The starting design was an antibody Fv modelled against a lipocalin-like domain-containing protein from Flavobacterium, with both its heavy chain (HC) and light chain (LC) on the target.

Target sequence: MKKVSILFVSALALGMTFTSCNKDDGDNSSAPVASVEGKWNFNKFSVTQNGVTSPEDNYPNNQEGCSKDFIELKADGIYNEGDYVDSACTLEQTPGTWTKDNNSISLSVDGETQAFEIVSLSTTELKVKATFTEQGTTFTLNVSFTKA

Starting Fv: VH: DVQLQESGPSLVKPSQTLSLTCSVTGDSITNEYWSWIRKFPGNRLEYMGYVSKSDNTYYNPSLKSRISITRDTSKNQYYLDLNSVTTEDTATYYCANDPFQYWGQGTLVTVSA VL: DIVLTQSPATLSVTPGNSVSLSCRASQSVYFMLHWYQQKSHESPRLLIKAATILASGIPSRFSGSGSGTDFTLSINSVETEDFGMYFCQQGLSRPATFGGGTKLEIK

Computed backbone of the complex, before any changes:
């Protein structure tokens, strides 16, 4: 079985129409010499609603007893994501494309395009956020990854 | 407006395959994710799975390898096949978009000998 | 799977009075909790999305509150058309799961 991107799945899970609300408000503190390219394992997850952020928890869709779900930001805008979908650790992979403009990553998966912002990036950790607005209520999904 | 209608048999024998059709009007099935949900006697709802805009699928692990969801874009229809049914699969079956804003009327399927 | 426990199973109310329905999740679903109404012989109808957001076309007497594991659907001044089943649903963790329902009936 195939899995859509975490951002697309989360938008569907909220029952909201996703709109791209990209604003360049990234942290410009000193960036390490690190590339966003690579394989990144899903780690932590939290939600912000109207400026209030939930406690951070482990990414909820990692399959117990299996390797972590992951994304791959490959050279030449090639994207892949892996989802371990059952207790037998069956791996489902979904291809896509990506581009980057400053700290904004545009991801195209399964006919959907959405953007997320890099909050921080090191050689071992990637933190991103994506923002949705529905009927005047703003939600932000905050996701951290560890380098695979 | 988007409208969904389930069709198929109302009676299926144990060990057979339950096959249902959802006909969609008012939108192309290539524009949404489409799911199946069932309601057992006693009002328990179970999410079964979806087919995506790019023909990708997700299935509830509780149904294991018994379930298949497919679509035919030329007919604007998508389908449920549930293999090896038992009396415990007796339920009202709904088609719905994902996330569950539009629902079909539901069709009761009874599994009995 | 995330288990959603709804209480009470049945709630009897006289029209004009207000009620609150409870849904408790076995682990945090943040704000990703939705409410549906299902009247007799009808399909489910989305009432509230993301715990607090009233779905399009739903009367303002319906409202939702809560986050994390404890959620409430409130109906201010129940009308006769409101009787039926009410279900909560989480979509954070796969598979999506539903609560066991609360039947709202006339007292």
């Amino acid at each position: 079985m195939k899995k859509v991107s975490i951002l697309f799945v989360s938008a569907l899970a909220l029952g909201m129409t996703f709109t791209s609300c990209n604003k360049d408000d990234g942290d410009n503190s000193s960036a390490p010499v690190a590339s966003v390219e690579g394989k990144w394992n899903f780690n932590k997850f939290s939600v912000t609603q109207n400026g209030v952020t939930s406690p951070e928890d482990n990414y909820p869709n990692n399959q117990e007893g299996c390797s972590k779900d992951f994304i791959e930001l490959k050279a030449d805008g090639i994207y892949n994501e892996g989802d371990y979908v059952d207790s037998a650790c069956t791996l489902e992979q979904t291809p896509g494309t990506w581009t980057k403009d400053n700290n904004s990553i545009s991801l195209s998966v399964d006919g959907e395009t959405q953007a997320f912002e890099i909050v921080s990036l090191s050689t071992t950790e990637l933190k991103v956020k994506a923002t949705f607005t529905e009927q005047g209520t703003t939600f932000t999904l905050n996701v951290s990854f560890t380098k695979a | 407006d988007v409208q969904l209608q389930e069709s198929g048999p109302s009676l299926v024998k144990p060990s057979q395959t339950l096959s249902l059709t959802c006909s969609v009007t008012g939108d192309s099935i290539t524009n949404e994710y489409w799911s199946w949900i069932r309601k057992f006697p006693g009002n328990r709802l179970e999410y079964m799975g979806y087919v995506s805009k790019s023909d990708n699928t997700y299935y509830n692990p509780s149904l294991k390898s018994r379930i298949s969801i497919t679509r035919d874009t030329s007919k604007n229809q998508y389908y449920l096949d549930l293999n090896s049914v038992t009396t415990e699969d007796t339920a009202t079956y709904y088609c719905a978009n994902d996330p569950f804003q539009y629902w079909g009327q539901g069709t009761l399927v009874t599994v009995s000998a | 799977d995330i288990v959603l426990t709804q209480s009470p199973a049945t709630l009897s109310v006289t029209p004009g009075n207000s009620v609150s329905l409870s849904c408790r999740a076995s682990q945090s679903v943040y704000f990703m909790l939705h409410w549906y109404q299902q009247k007799s012989h009808e399909s489910p109808r989305l009432l509230i999305k993301a715990a607090t957001i009233l779905a399009s076309g739903i009367p303002s007497r319906f409202s939702g509150s809560g986050s994390g594991t404890d959620f409430t659907l409130s109906i201010n001044s129940v009308e006769t058309e409101d009787f039926g089943m009410y279900f909560c649903q989480q979509g954070l963790s796969r598979p999506a799961t539903f609560g066991g329902g609360t039947k709202l009936e006339i007292k």

Numbering runs sequentially along each chain, and residues without an HC or LC label belong to the target. HC Tyr33, Ser52 and Ser54 hydrogen-bonded to target Asp110, while HC Lys53 paired with Glu112. LC Tyr30, Phe31 and Leu92 covered a patch formed by Phe45, Val47, Pro60 and Phe139. LC Lys49 and Arg94 made salt bridges to Glu134 and Asp83, respectively. All structures and binding effects here were computed, and none was measured.

The first variant had phenylalanine in place of HC Tyr33 and serine in place of HC Tyr50. The predicted call was no real change in binding. Without its hydroxyl, HC Phe33 lost the hydrogen bond to Asp110 and leaned on Glu112, while HC Ser50 gave up a faint contact with Lys3. Neither original contact looked essential, and the starting design remained the running best.

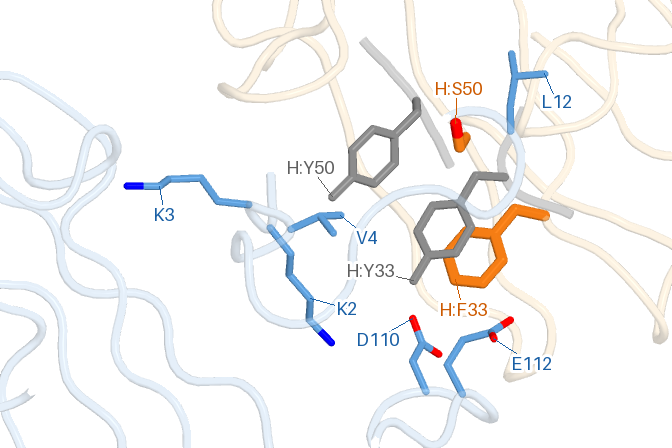
HC Tyr33 to phenylalanine and HC Tyr50 to serine near target Lys3, Asp110 and Glu112, with old side chains gray, new ones orange and target residues blue. Here and below, any dashes link polar atoms that lie close in one sampled model; the text goes by what most predictions agree on, which may be fewer bonds.

With isoleucine in place of HC Asp98 and leucine in place of HC Pro99, the Fv seemed in the model to bind about as strongly as the running best. HC Leu99 reached Ala13, where proline had only grazed Gly15, but HC position 98 found no stable partner either way. The extra hydrophobic surface apparently bought little, and neither substitution was kept.

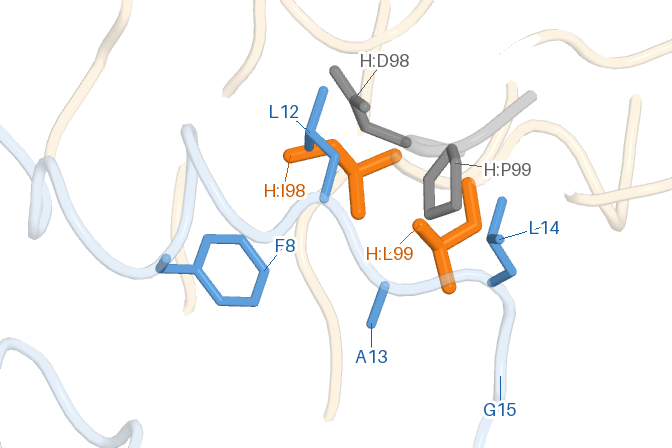
HC Asp98 to isoleucine and HC Pro99 to leucine, with target Leu12, Ala13 and Gly15.

The predicted outcome for threonine in place of HC Ser52 and valine in place of LC Gly91 was a gain. HC Thr52 traded a hydrogen bond to Asp110 for packing against that residue and Val4. LC Val91 reached Ala13, which glycine had not. Other hydrogen bonds to Asp110 also disappeared, so added packing may have outweighed them. Both substitutions were carried forward.

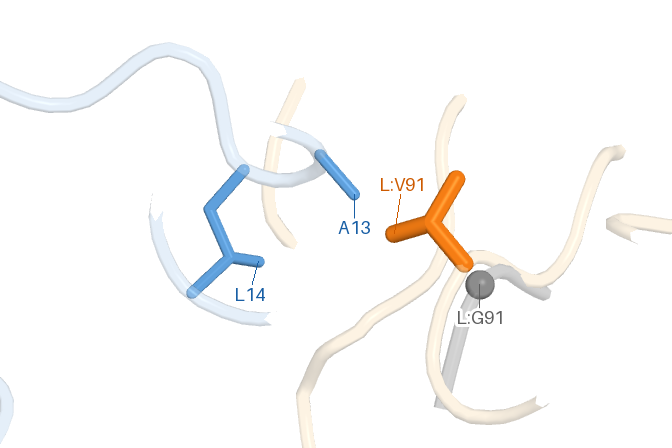
LC Gly91 to valine beside target Ala13 and Leu14.

Next came arginine in place of HC Ser54 and tyrosine in place of LC Phe31, predicted to enhance binding. The pose shifted, and HC Arg54 replaced serine's hydrogen bonds to the target backbone with an Asp110 salt bridge and packing on Pro95. LC Tyr31 left Leu14 and Leu141, held Val47 and Phe139, and hydrogen-bonded to Gln49. A positive charge beside an acid and a hydroxyl beside an amide could each have helped. The pair became part of the running best.

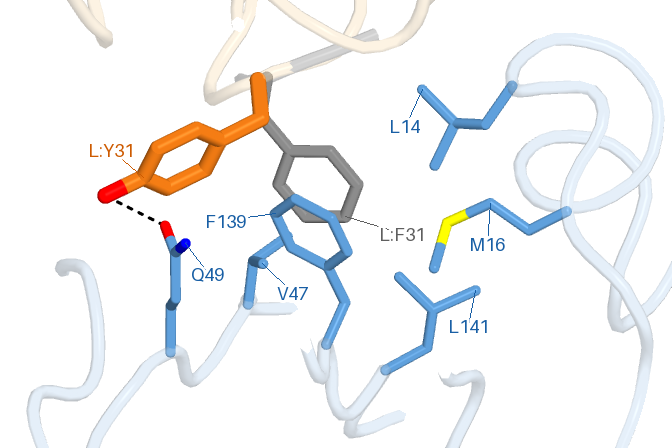
LC Phe31 to tyrosine among target Val47, Gln49 and Phe139.

A variant with threonine in place of LC Tyr31 and arginine in place of LC Ile53 was predicted to bind far less strongly than the running best. It had no reliable modelled placement, so its contacts could not be read. Threonine was probably too short to span Val47, Gln49 and Phe139, and arginine may have fitted poorly where isoleucine had lain against Met16, Glu134, Gln135 and Thr137. Both were dropped.

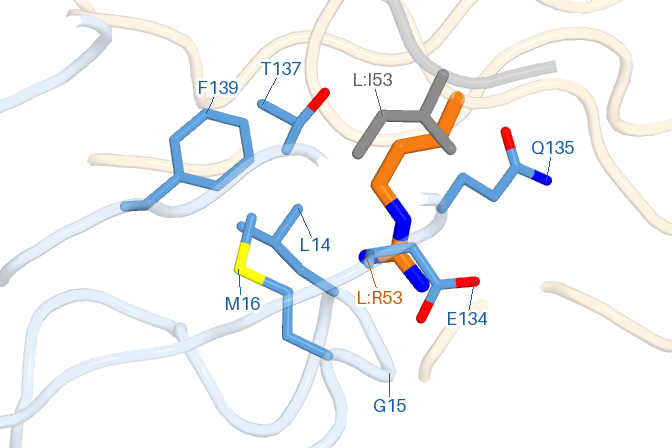
LC Ile53 to arginine, with target Met16, Glu134, Gln135 and Thr137.

For leucine in place of HC Tyr50 and asparagine in place of LC Ser93, the computed outcome was a large loss. Local contacts explained little, since HC position 50 stayed marginal and LC Asn93 touched Pro60 just as serine had. However, the pose moved and HC Arg54 lost its Pro95 packing and Asp110 salt bridge, which may have been the real cost. The running best stood.

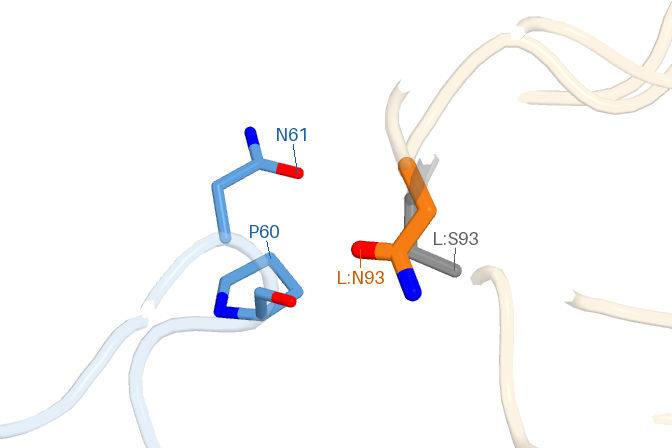
LC Ser93 to asparagine next to target Pro60 and Asn61.

Lysine in place of HC Asn56, together with phenylalanine in place of LC Tyr31, drew a prediction of reduced binding. Asparagine had packed on Glu92 and hydrogen-bonded to Thr94, whereas lysine settled on nothing despite the nearby acid. LC Phe31 returned to Leu14 and Leu141 and lost the Gln49 hydrogen bond. That fitted a useful role for the hydroxyl without isolating it. Neither was retained.

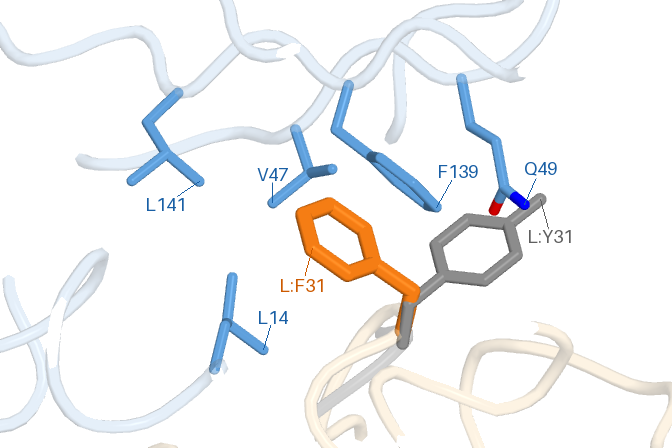
LC Tyr31 to phenylalanine, with target Leu14, Val47, Gln49 and Leu141.

The variant carrying phenylalanine in place of HC Lys53 and glycine in place of HC Asn56 appeared, computationally, to bind much more weakly than the running best. HC Phe53 touched Lys3 and Asp110 but offered that acid no countercharge. Glycine lost the Thr94 hydrogen bond and only brushed Glu92, and neighbouring HC Arg54 left Pro95. Glycine may also have loosened the loop. The pair was discarded.

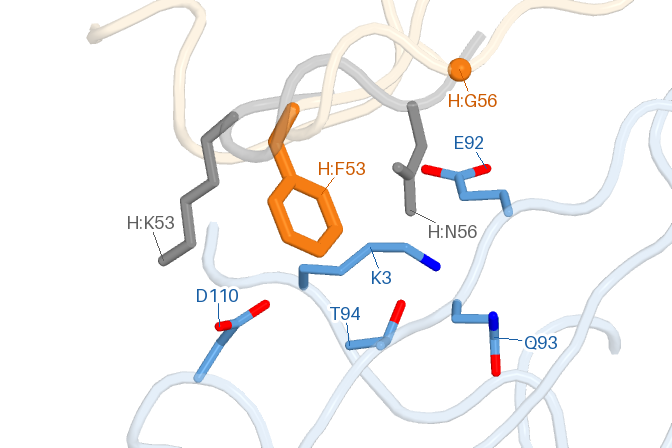
HC Lys53 to phenylalanine and HC Asn56 to glycine near target Glu92, Thr94 and Asp110.

Against the running best, the predicted outcome for glutamine in place of HC Asn31 and isoleucine in place of LC Leu92 was a loss. HC position 31 had no lasting contact before or after. LC Ile92 preserved leucine's packing on Phe45 and Pro60 and its backbone hydrogen bond to Asn61. Beyond LC Ala50 leaving Leu14, the contacts offered no explanation. Neither substitution went forward.

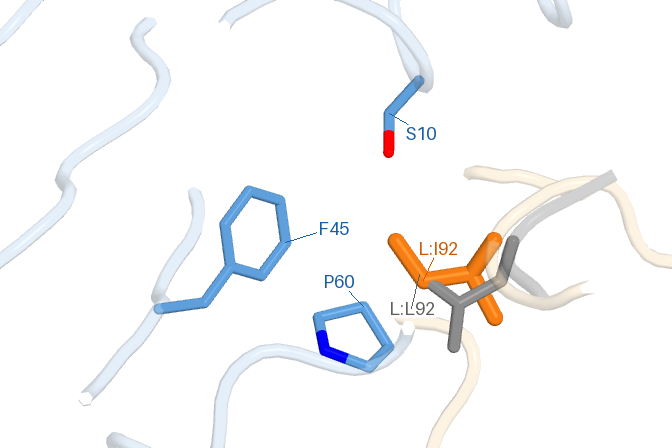
LC Leu92 to isoleucine against target Phe45 and Pro60.

Another variant combined glutamine in place of HC Glu32 with tyrosine in place of LC Arg94, and the predicted call was weaker binding. Glutamine removed a negative charge near Asp110, which should be favorable. But LC Tyr94 packed on Val4, giving up the Asp83 salt bridge and the backbone hydrogen bond to Asn61. The pose shifted and HC Arg54 lost its salt bridge too. Those losses probably dominated, and the pair was left behind.

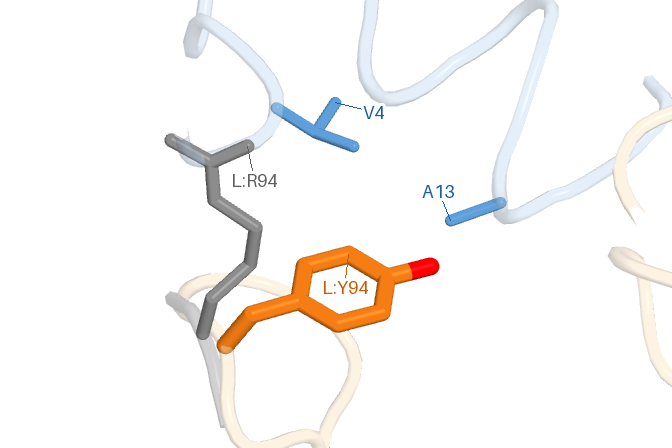
LC Arg94 to tyrosine near target Val4 and Ala13, with the old binder overlaid on the new pose.

With phenylalanine in place of HC Thr30 and aspartate in place of HC Tyr58, the Fv was expected to bind far less strongly than the running best. The original residues had only skimmed Lys2 and Val85, respectively, and the variant gave no trustworthy pose. Added bulk or a new acid near an acidic surface might have interfered, but the contacts could not say. Both were set aside.

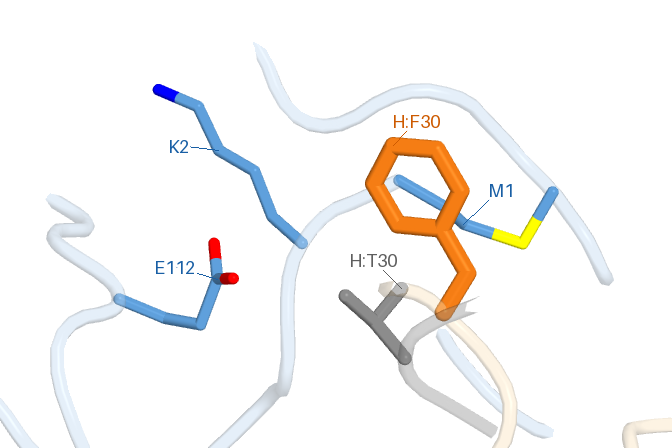
HC Thr30 to phenylalanine near target Met1, Lys2 and Glu112, with the variant overlaid on the earlier design's pose.

The modelled outcome for glutamine in place of HC Pro99 and proline in place of LC Arg94 was a large loss. HC Gln99 kept the Gly15 contact. LC Pro94, with neither a charge nor a backbone NH, lost the Asp83 salt bridge and Asn61 hydrogen bond, and the pose moved. That made it the likelier cause, though it was not tested alone. The running best was unchanged.

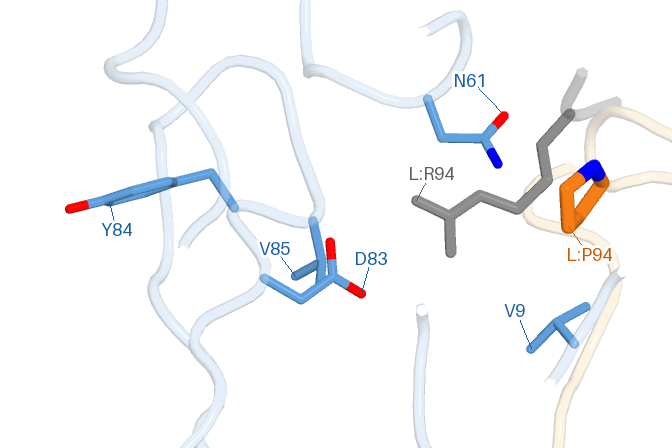
LC Arg94 to proline, with target Val9, Asn61 and Asp83.

Phenylalanine in place of LC Ala50 came with aspartate in place of LC Val91, and the predicted call was enhanced binding. In a shifted pose, LC Phe50 kept Phe139 and exchanged Leu14 for Leu12. LC Asp91 swapped packing on Ala13 for hydrogen bonds to Ser10 and the Ala11 backbone. Aromatic packing, the new polar contacts or both could have been responsible. This became the running best.

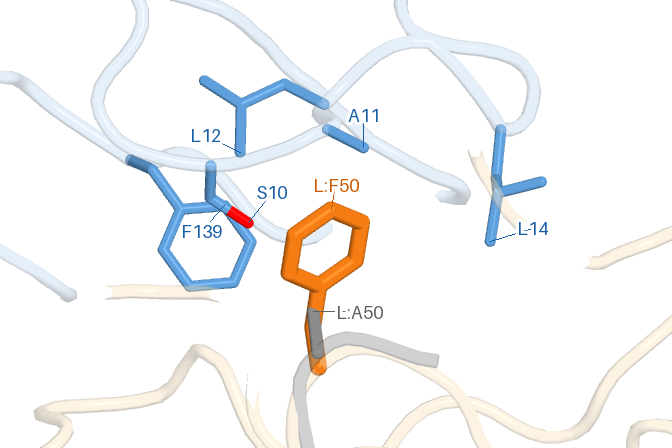
LC Ala50 to phenylalanine beside target Leu12, Leu14 and Phe139.

The variant with valine in place of HC Tyr58 and phenylalanine in place of LC Leu92 looked, in the prediction, like a much weaker binder than the running best. HC Val58 packed on Val85, which tyrosine had only grazed, but adjacent HC Thr57 lost its backbone hydrogen bond to Glu92. LC Phe92 held Phe45 and Pro60 yet lost Val9 and the Asn61 hydrogen bond. Either shape change may have displaced its loop, and neither was kept.

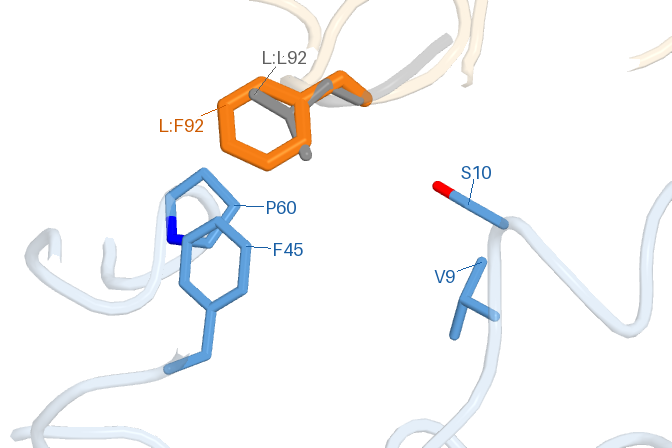
LC Leu92 to phenylalanine, with target Val9, Phe45 and Pro60.

For glutamate in place of HC Pro99 and valine in place of LC Tyr30, the predicted outcome was a gain. HC Glu99 gave up packing on Ala11 and made only slight contact with Lys2. LC Val30 retained Phe45 and Val47 but lost Ser54 and a hydrogen bond to the Pro55 backbone. The pose shifted, bringing LC Phe50 against Glu134. These contacts did not readily explain the improvement. Both substitutions were kept.

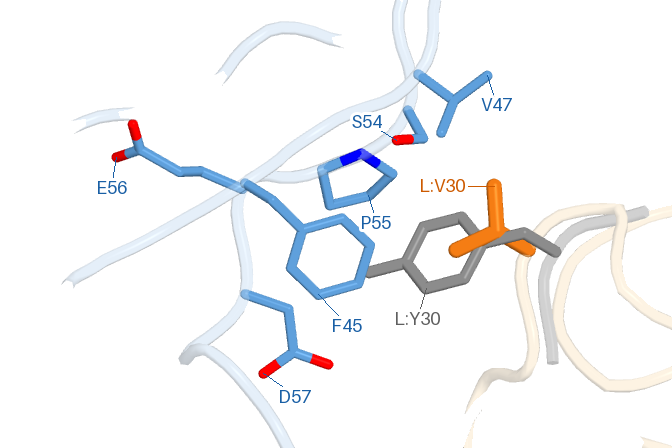
LC Tyr30 to valine near target Phe45, Val47, Ser54 and Pro55.

That variant was the overall best, with a confidently modelled interface and predicted binding far better than the start. It carried HC Thr52, Arg54 and Glu99, plus LC Val30, Tyr31, Phe50 and Asp91.

Final Fv: VH: DVQLQESGPSLVKPSQTLSLTCSVTGDSITNEYWSWIRKFPGNRLEYMGYVTKRDNTYYNPSLKSRISITRDTSKNQYYLDLNSVTTEDTATYYCANDEFQYWGQGTLVTVSA VL: DIVLTQSPATLSVTPGNSVSLSCRASQSVVYMLHWYQQKSHESPRLLIKFATILASGIPSRFSGSGSGTDFTLSINSVETEDFGMYFCQQDLSRPATFGGGTKLEIK

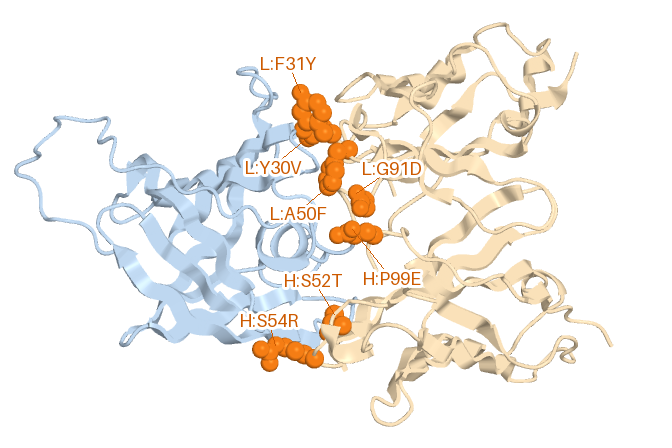
The final complex, with the target pale blue, the binder pale orange and side chains that differ from the start as orange spheres.

Because substitutions came in pairs, the lessons for individual positions remain inferences. The predictions favored hydrophobic cover over target Phe45, Val47, Pro60 and Phe139. Valine sufficed at LC 30, leucine fared best at LC 92, and LC Phe50 and Ile53 packed around Phe139 and Glu134. At LC 31 they favored tyrosine, which combined packing with a hydrogen bond to Gln49.

Around that patch, they favored positive side chains facing target acids: HC Arg54 at Asp110, LC Arg94 at Asp83 and LC Lys49 at Glu134. HC Asn56 beside Glu92 looked worth preserving, as did the backbone hydrogen bonds from HC Thr57 to Glu92, LC Leu54 to Gln135, and LC Leu92 and Arg94 to Asn61. Contacts with the target's N-terminal stretch, including those of LC Asp91 and HC Glu99, changed between poses and made a less dependable guide. The predictions argued against shrinking LC Tyr31 or removing its hydroxyl, reshaping LC Leu92, replacing HC Asn56 or Tyr58, and taking the positive charge from LC Arg94.